The target is small ribosomal subunit protein bS6 from an unclassified Candidatus Omnitrophota bacterium.

Target sequence: MEKTITARKYELVVIVDAKLLNEEKEAVCKEAADIVTKGGGKVINSQVWFDKHKFTFRIKKCTEGTYHLINFEGDASTVEKIHSNLRLNEKILRFAIMKAA

Starting antibody Fv, with the heavy chain (HC) and light chain (LC) each numbered sequentially: VH: EVQLVQSGAEVKKPGESLKISCKGSGYSENEPGSGWVRQMPGKGLEWMGIIYLDEGDTRYSPSFQGQVTISADKSISTAYLQWSSLKASDTAMYYCARLDEILPALQFWGQGTLVTVSS VL: DIVMTQSPDSLAVSLGERATINCKSSQSYLNNNNISKLIAWYQQKPGQPPKLLIYWTSRRASGVPDRFSGSGSGTDFTLTISSLQAEDVAVYYCQQREGSQVTFGQGTKVEIK

Co-folded model of the target and the binder:
Amino acid sequence: MEKTITARKYELVVIVDAKLLNEEKEAVCKEAADIVTKGGGKVINSQVWFDKHKFTFRIKKCTEGTYHLINFEGDASTVEKIHSNLRLNEKILRFAIMKAA
Amino acid sequence: EVQLVQSGAEVKKPGESLKISCKGSGYSENEPGSGWVRQMPGKGLEWMGIIYLDEGDTRYSPSFQGQVTISADKSISTAYLQWSSLKASDTAMYYCARLDEILPALQFWGQGTLVTVSS
Amino acid sequence: DIVMTQSPDSLAVSLGERATINCKSSQSYLNNNNISKLIAWYQQKPGQPPKLLIYWTSRRASGVPDRFSGSGSGTDFTLTISSLQAEDVAVYYCQQREGSQVTFGQGTKVEIK
Repeated sequence: MEKTITARKYELVVIVDAKLLNEEKEAVCKEAADIVTKGGGKVINSQVWFDKHKFTFRIKKCTEGTYHLINFEGDASTVEKIHSNLRLNEKILRFAIMKAA
Repeated sequence: EVQLVQSGAEVKKPGESLKISCKGSGYSENEPGSGWVRQMPGKGLEWMGIIYLDEGDTRYSPSFQGQVTISADKSISTAYLQWSSLKASDTAMYYCARLDEILPALQFWGQGTLVTVSS
Repeated sequence: DIVMTQSPDSLAVSLGERATINCKSSQSYLNNNNISKLIAWYQQKPGQPPKLLIYWTSRRASGVPDRFSGSGSGTDFTLTISSLQAEDVAVYYCQQREGSQVTFGQGTKVEIK
């Protein structure tokens, strides 16, 4: 069975406590990007999506988060590895990986 | 996968009380709250409010604050929408839905509960 | 308070033709200029609950056909059905969220011409 490998574009949202210092937020974003790279993904760009965004409910006692958006490329096995490793990071309040259009 | 099952249709008279339910199965860590949406006959969707099942915190739309009570029983994964005194203008379809924090969107919807209030 | 205004209120389109629905937000979520990632679209067929169609302005929800696409930025957003099918007869709603408050557009009815 021959498998065709196609790089696909993804968007990773990473949410951290909005009250962290900017240096701390940048460190978590870098940790998330490193997880992407270690999982076999290629980071295309990274940016703060929202510096402060109110949650609908509290997440780990936080009412607001800083939302980071990381665009990356990879295949489906890459996404599974990245997802598993992101779940282990206690500094990340929530994350989601979505296939880009 | 979250599945939402609502209680059945109700036919009531003005002044009567009513409590309708929305029972969920499954959970997403990003969708811990149960929201309520009203749709009056021939009209659009109206946000009523949301309850967070884990903590019982409730947030109402300004238009519905004081008009209804949203509550929950976490032990059975069930949210409720309640009127102490129904009016004919409460005649509508009522949907429950779960709000995803990241999308942010109402990804999972109940089948709706038709409430008819008439003399 | 955010108001979401859709246009047109109703739209009649021939089978296989393009349908375009517009949604305008009364205010932009200007922090980082990423409001376009927050818009959702719903399809509601007669007698059915609404169904999530599009999230993050342009992402199709699971099981949504490729003929549906979303776009927009700032305060102006569009849902496009590239080739209308009979099963696409429905009312379409846009939606935005601020904190715990969800706001829907008034809806756009799409019919076969």

Every structure and binding outcome here is a prediction from a modeled interface, not a measurement.

With HC Y52→D in CDR-H2, the binder may well bind the target more avidly. The tyrosine lies against target T56 and F57 and hydrogen bonds to the T56 backbone, whereas the aspartate touches only F57. HC P32 leaves F57, but HC I50 and HC D57 now meet it, and HC I50 also reaches T56. The smaller side chain may let its neighbors settle against this target loop. This design becomes the current lead.

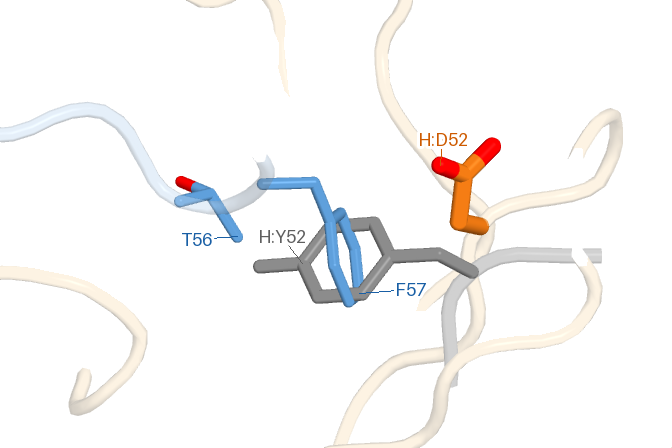
HC Y52→D beside target T56 and F57, with the old side chain gray, the new one orange and target residues blue. Each close-up shows one of several predicted models, with close polar atoms joined by dashes; the text follows the consensus of the predictions, so the two can differ.

Carrying HC E101→L in CDR-H3 and LC S100→L in CDR-L3, the binder forms a predicted interaction weaker than that of the current lead. The glutamate rests on target F55 and hydrogen bonds to the side chain and backbone of T56. Leucine trades these for contact with I59, keeping the backbone bond to Y67. Either residue at LC 100 touches T56, so the lost carboxylate is the likelier cause.

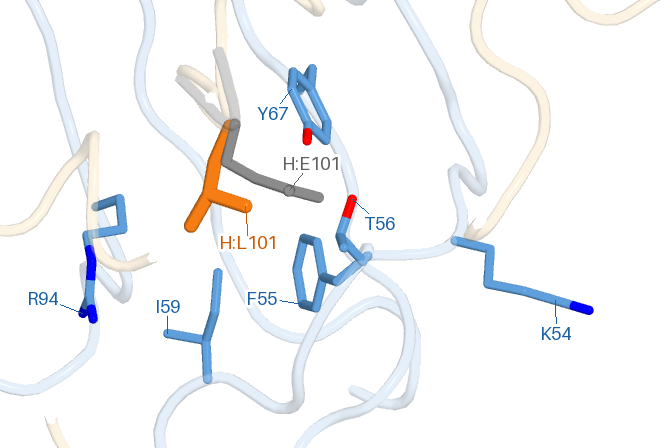
HC E101→L among target F55, T56, I59 and Y67.

For HC R59→I in CDR-H2 with LC W56→R in CDR-L2, the computed call on binding is unfavorable. The isoleucine still meets target F57. The tryptophan, however, covers target V13, W49 and M98, and arginine retains only W49 while adding a salt bridge to E11. A charge pair is probably poor compensation for a broad ring on a hydrophobic sheet.

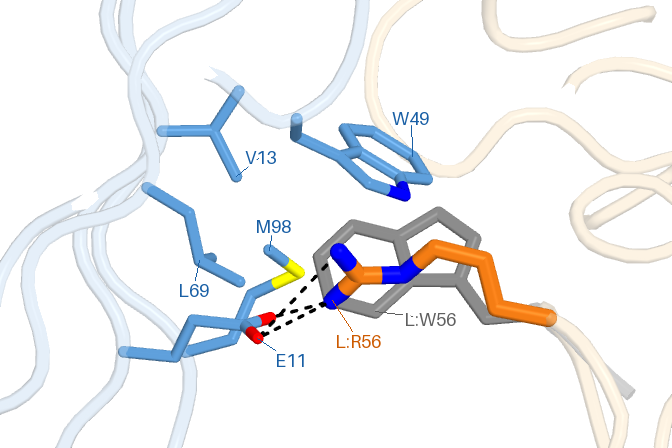
LC W56→R near target E11, V13, W49 and M98.

The LC R97→D variant, altered in CDR-L3, is predicted to be a weaker binder than the current lead. Arginine hydrogen bonds to target T56, while the short aspartate only grazes H53 and T56. HC R59 gains a bond to the T56 backbone, but this apparently cannot replace a long donor reaching in from LC 97.

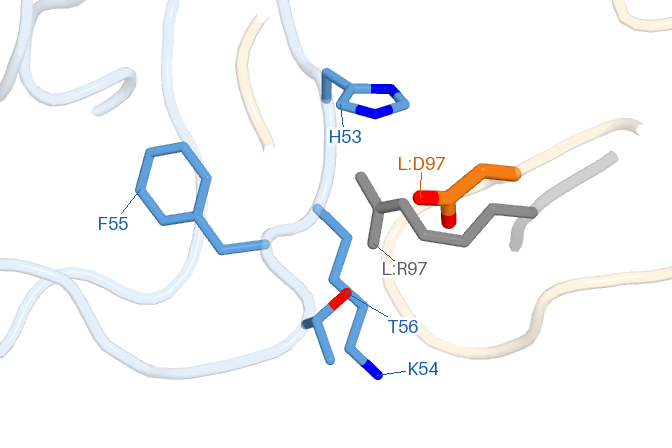
LC R97→D facing target H53 and T56.

The binder with HC D52→W should bind less avidly than the current lead. Tryptophan keeps the contact with target F57 and extends to R58, but HC R59 loses its hold on F57. As with the original tyrosine, a large ring here may crowd out the neighbors.

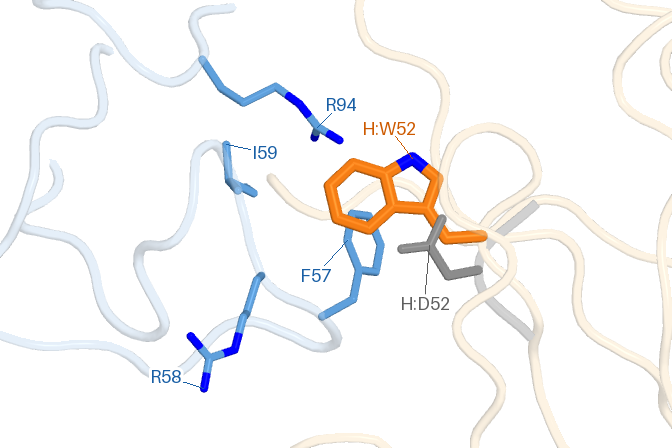
HC D52→W against target F57 and R58.

Combining HC N30→L, HC R59→H, HC I102→P and LC R59→L yields a looser binder in the model. In CDR-H1, HC L30 gains contact with target R94. In CDR-H3, the proline keeps most of the isoleucine's hydrophobic patch, exchanging R94 for Y67. The losses lie elsewhere: HC H59 and HC D57 slip off target F57, and LC L59 in CDR-L2 cannot make the arginine's salt bridge to E11. Either could matter.

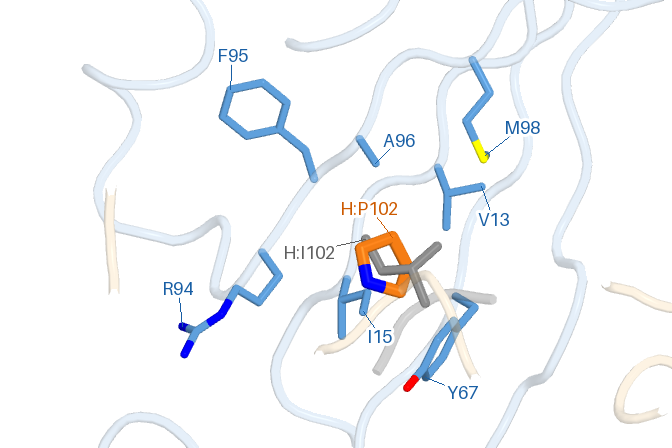
HC I102→P over target V13, I15, Y67, F95 and A96.

With HC I50→F, HC I51→L, LC Y55→W and LC G99→V, the binder may well hold the target less tightly. In CDR-H2, HC F50 keeps target F57 but loses T56, and HC 51 remains peripheral. The framework tryptophan meets M98 as the tyrosine does, and the CDR-L3 valine gains K54, while LC W56 comes off V13. The added bulk may disturb the fit, though no single mutation can be blamed.

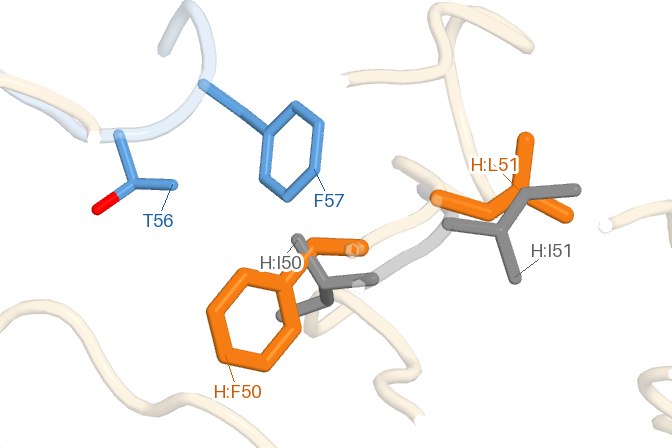
HC I50→F and HC I51→L beside target T56 and F57.

Carrying HC D52→Y, HC I102→F, LC N33→Y and LC W56→M, the binder is predicted to interact far more weakly than the current lead. The model cannot place it reliably, so there are no new contacts to interpret. The mutations restore the bulky residue by target F57 and replace both HC I102 and LC W56, which cover the sheet around V13. LC N33, in CDR-L1, has no stable contact to lose.

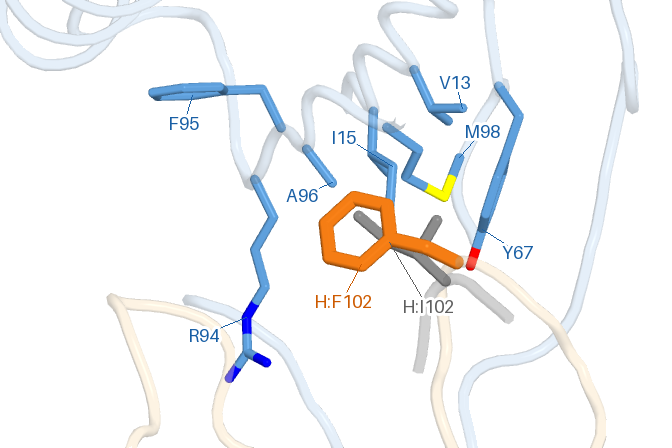
HC I102→F with target V13, I15, R94, F95 and A96.

For HC N30→Y with LC N31→H, the predicted effect on binding is neutral. The tyrosine lies against target R94, which the asparagine only brushes, and the CDR-L1 histidine gives up a glancing contact with F50. Both positions appear marginal, and the current lead stays.

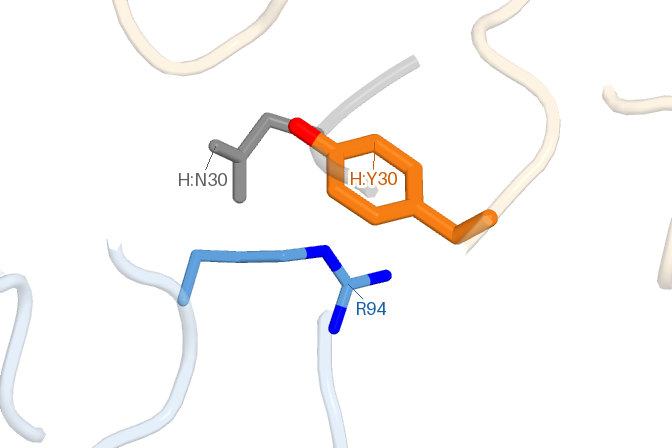
HC N30→Y near target R94, with the old binder superposed on the new pose.

The variant with HC E31→D in CDR-H1 and HC P104→L in CDR-H3 is predicted to be a much stronger binder. HC 31 makes no lasting contact either way. Neither does the proline, but leucine reaches into an aromatic cluster of target F50, H53 and Y67. HC E101 gains a hydrogen bond to H53 and LC K37 one to the W49 backbone, while LC L38 leaves H53. Filling that cluster is the likely source of the gain, although the leucine is not tested alone. Both mutations pass into the current lead.

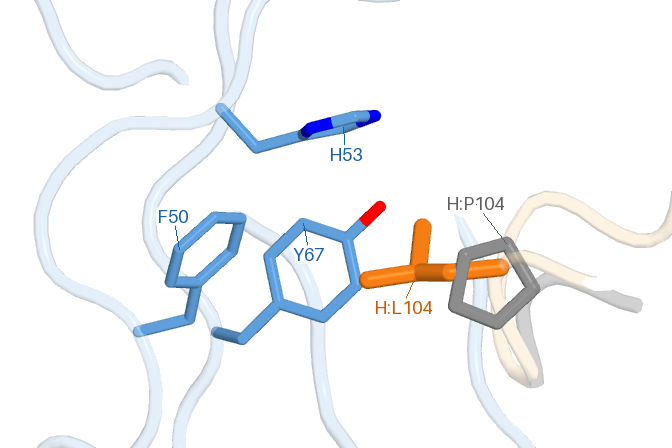
HC P104→L among target F50, H53 and Y67.

The binder with HC S28→D in CDR-H1 and HC L106→I in CDR-H3 should bind less avidly than the current lead. Neither position holds the target before or after, yet HC E101 loses its bond to target H53 and LC N34 leaves F50. The effect looks indirect, perhaps through loop conformation.

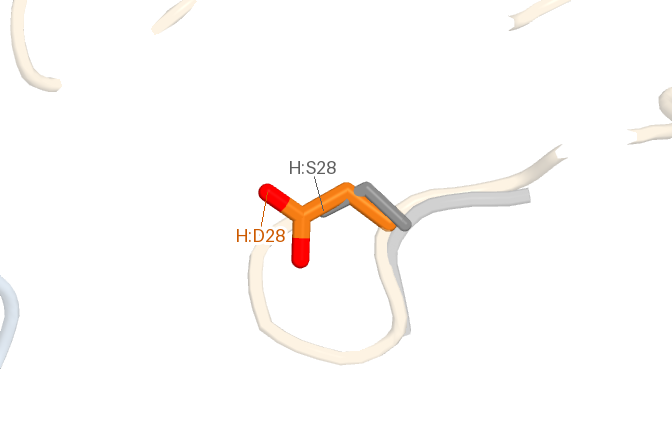
HC S28→D, with no target residue close enough to show.

Applying HC E101→T and HC L104→Q yields a looser predicted binder. Threonine keeps only the backbone bond to target Y67, giving up H53, F55 and T56. Glutamine hydrogen bonds to H53 but abandons F50 and Y67, and LC K37 releases W49. Reach at HC 101 and hydrophobicity at HC 104 probably both count.

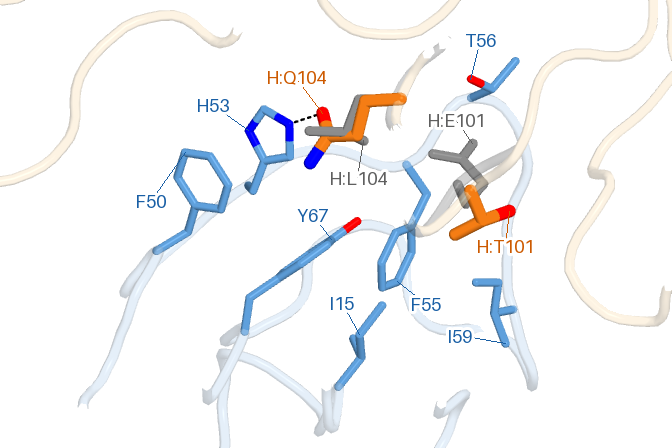
HC E101→T and HC L104→Q near target F50, H53, F55, T56 and Y67.

With HC D57→T, HC E101→D, HC L104→E and LC R97→Q, the binder may well bind far less avidly. HC T57 still touches target F57, and LC Q97 still bonds to T56. The shorter HC D101 holds T56 but loses H53, F55 and Y67. HC E104 bonds to H53 without packing into the aromatic cluster, where a charge is presumably costly. A new salt bridge from HC E29 to target R87 does not rescue the design.

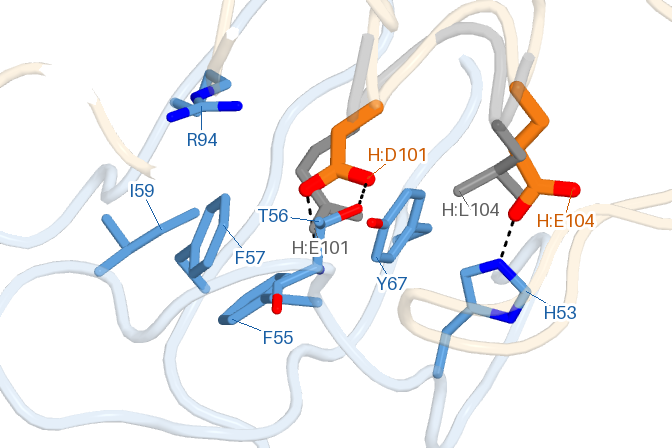
HC E101→D and HC L104→E near target H53, F55, T56 and Y67.

Carrying HC D52→N alone, the binder forms a weaker modeled interaction than the current lead. Asparagine meets target F57 just as aspartate does. Farther away, LC N34 loses F50 and LC W56 loses M98, but the local contacts offer no explanation.

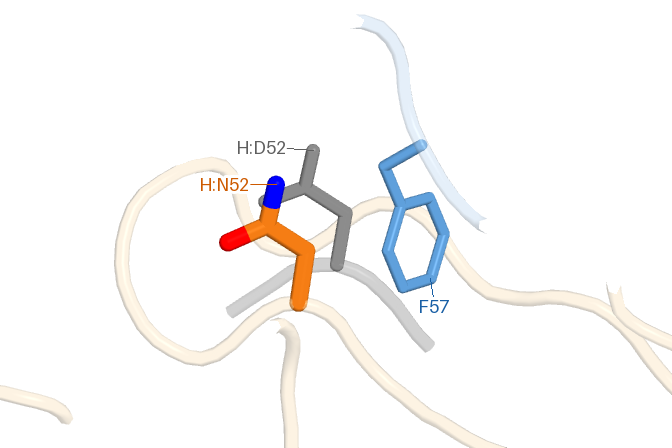
HC D52→N beside target F57.

For HC P32→V, HC D52→N, LC N33→P and LC R97→K together, the computed call is favorable. The CDR-H1 valine reaches target T56, which the proline does not in the current lead. The lysine keeps the arginine's bond to T56 and adds bonds to H53 and the K54 backbone. LC P33 stays off the target but may shape CDR-L1, since LC N34 now bonds to the K52 backbone. HC E29 also gains H83, and LC W56 gains L69. HC N52 stays on F57 and is unfavorable alone, so the benefit probably comes from the other mutations or the combination. The whole set is carried forward as the current lead.

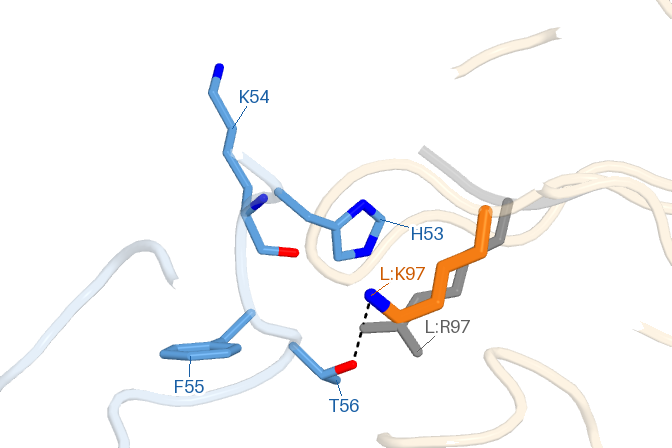
LC R97→K alongside target H53, K54 and T56.

The HC N30→D variant is predicted to be neither stronger nor weaker than the current lead. Asparagine skims target R94, F95 and A96, and aspartate skims only R94, forming no salt bridge. HC E29 loses its bond to H83 at no evident cost.

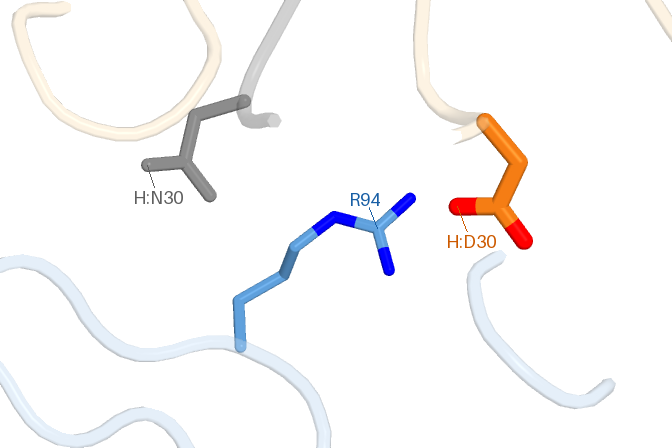
HC N30→D near target R94, with the old binder superposed on the new pose.

The binder with LC L38→T in CDR-L1 should bind about as avidly as the current lead. Both side chains rest on target F50, so a smaller, more polar residue seems sufficient here. The leucine is retained.

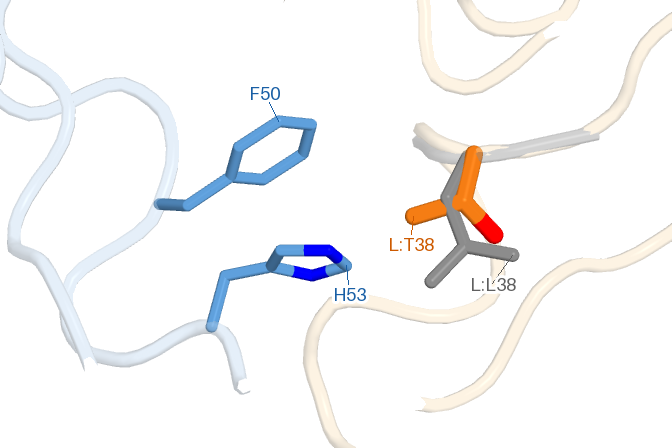
LC L38→T near target F50 and H53.

Pairing HC S28→D with HC N30→D yields a looser binder in the model. These previously peripheral positions gain backbone hydrogen bonds to target R87 and R94, respectively. Meanwhile HC E29 loses H83, HC I102 loses M98 and LC N34 loses the K52 backbone. Since HC N30→D alone is neutral, suspicion falls on HC D28, or on crowding acidic residues around HC E29.

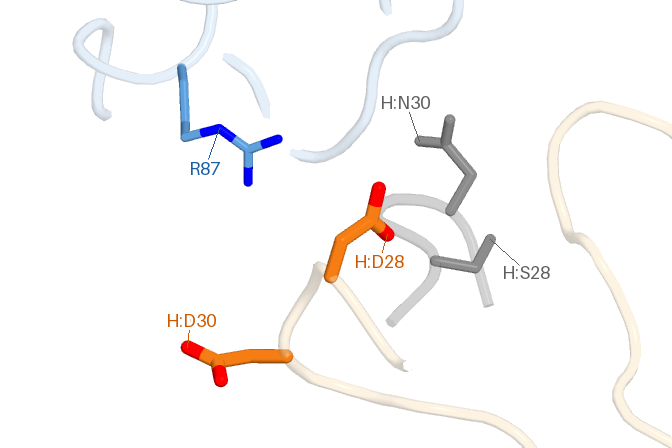
HC S28→D and HC N30→D with target R87, the old binder superposed on the new pose.

The best design overall carries HC E31→D, P32→V, Y52→N and P104→L with LC N33→P and R97→K. It has a confidently modeled interface and is predicted to bind far better than the starting antibody.

Final sequence: VH: EVQLVQSGAEVKKPGESLKISCKGSGYSENDVGSGWVRQMPGKGLEWMGIINLDEGDTRYSPSFQGQVTISADKSISTAYLQWSSLKASDTAMYYCARLDEILLALQFWGQGTLVTVSS VL: DIVMTQSPDSLAVSLGERATINCKSSQSYLNNPNISKLIAWYQQKPGQPPKLLIYWTSRRASGVPDRFSGSGSGTDFTLTISSLQAEDVAVYYCQQKEGSQVTFGQGTKVEIK

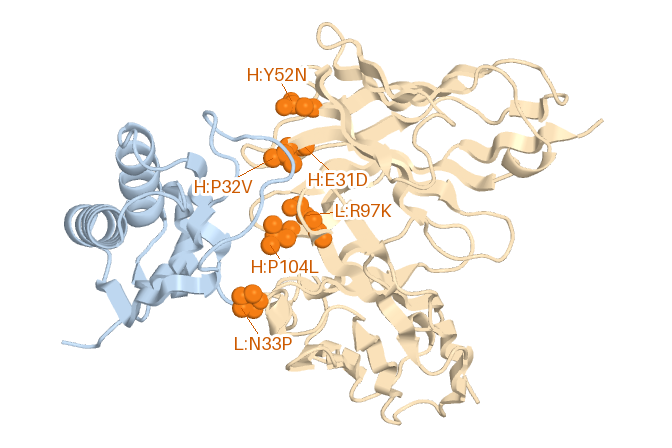
The final complex, with the target pale blue, the binder pale orange and side chains that differ from the start as orange spheres.

The predictions favor a binder that grips the target loop from H53 to F57 with long polar side chains: glutamate at HC 101 and lysine or arginine at LC 97. Around target T56 and F57 they favor modest packing residues such as HC V32 and I50, with a small residue at HC 52, where aspartate does better than asparagine in direct comparison. The neighboring nonpolar surface suits leucine at HC 104 against F50 and H53, isoleucine at HC 102 over V13, I15 and A96, and tryptophan at LC 56 across V13 and W49. At the rim, LC K37 holds target W49 and LC R59 pairs with E11, while HC 30 and LC 38 tolerate some change.

The models disfavor large rings at HC 52 and aspartate at LC 97. On the less certain evidence of combined mutations, they also argue against shortening or neutralizing HC E101, putting polar residues at HC 104, replacing LC W56 and placing aspartate at HC 28.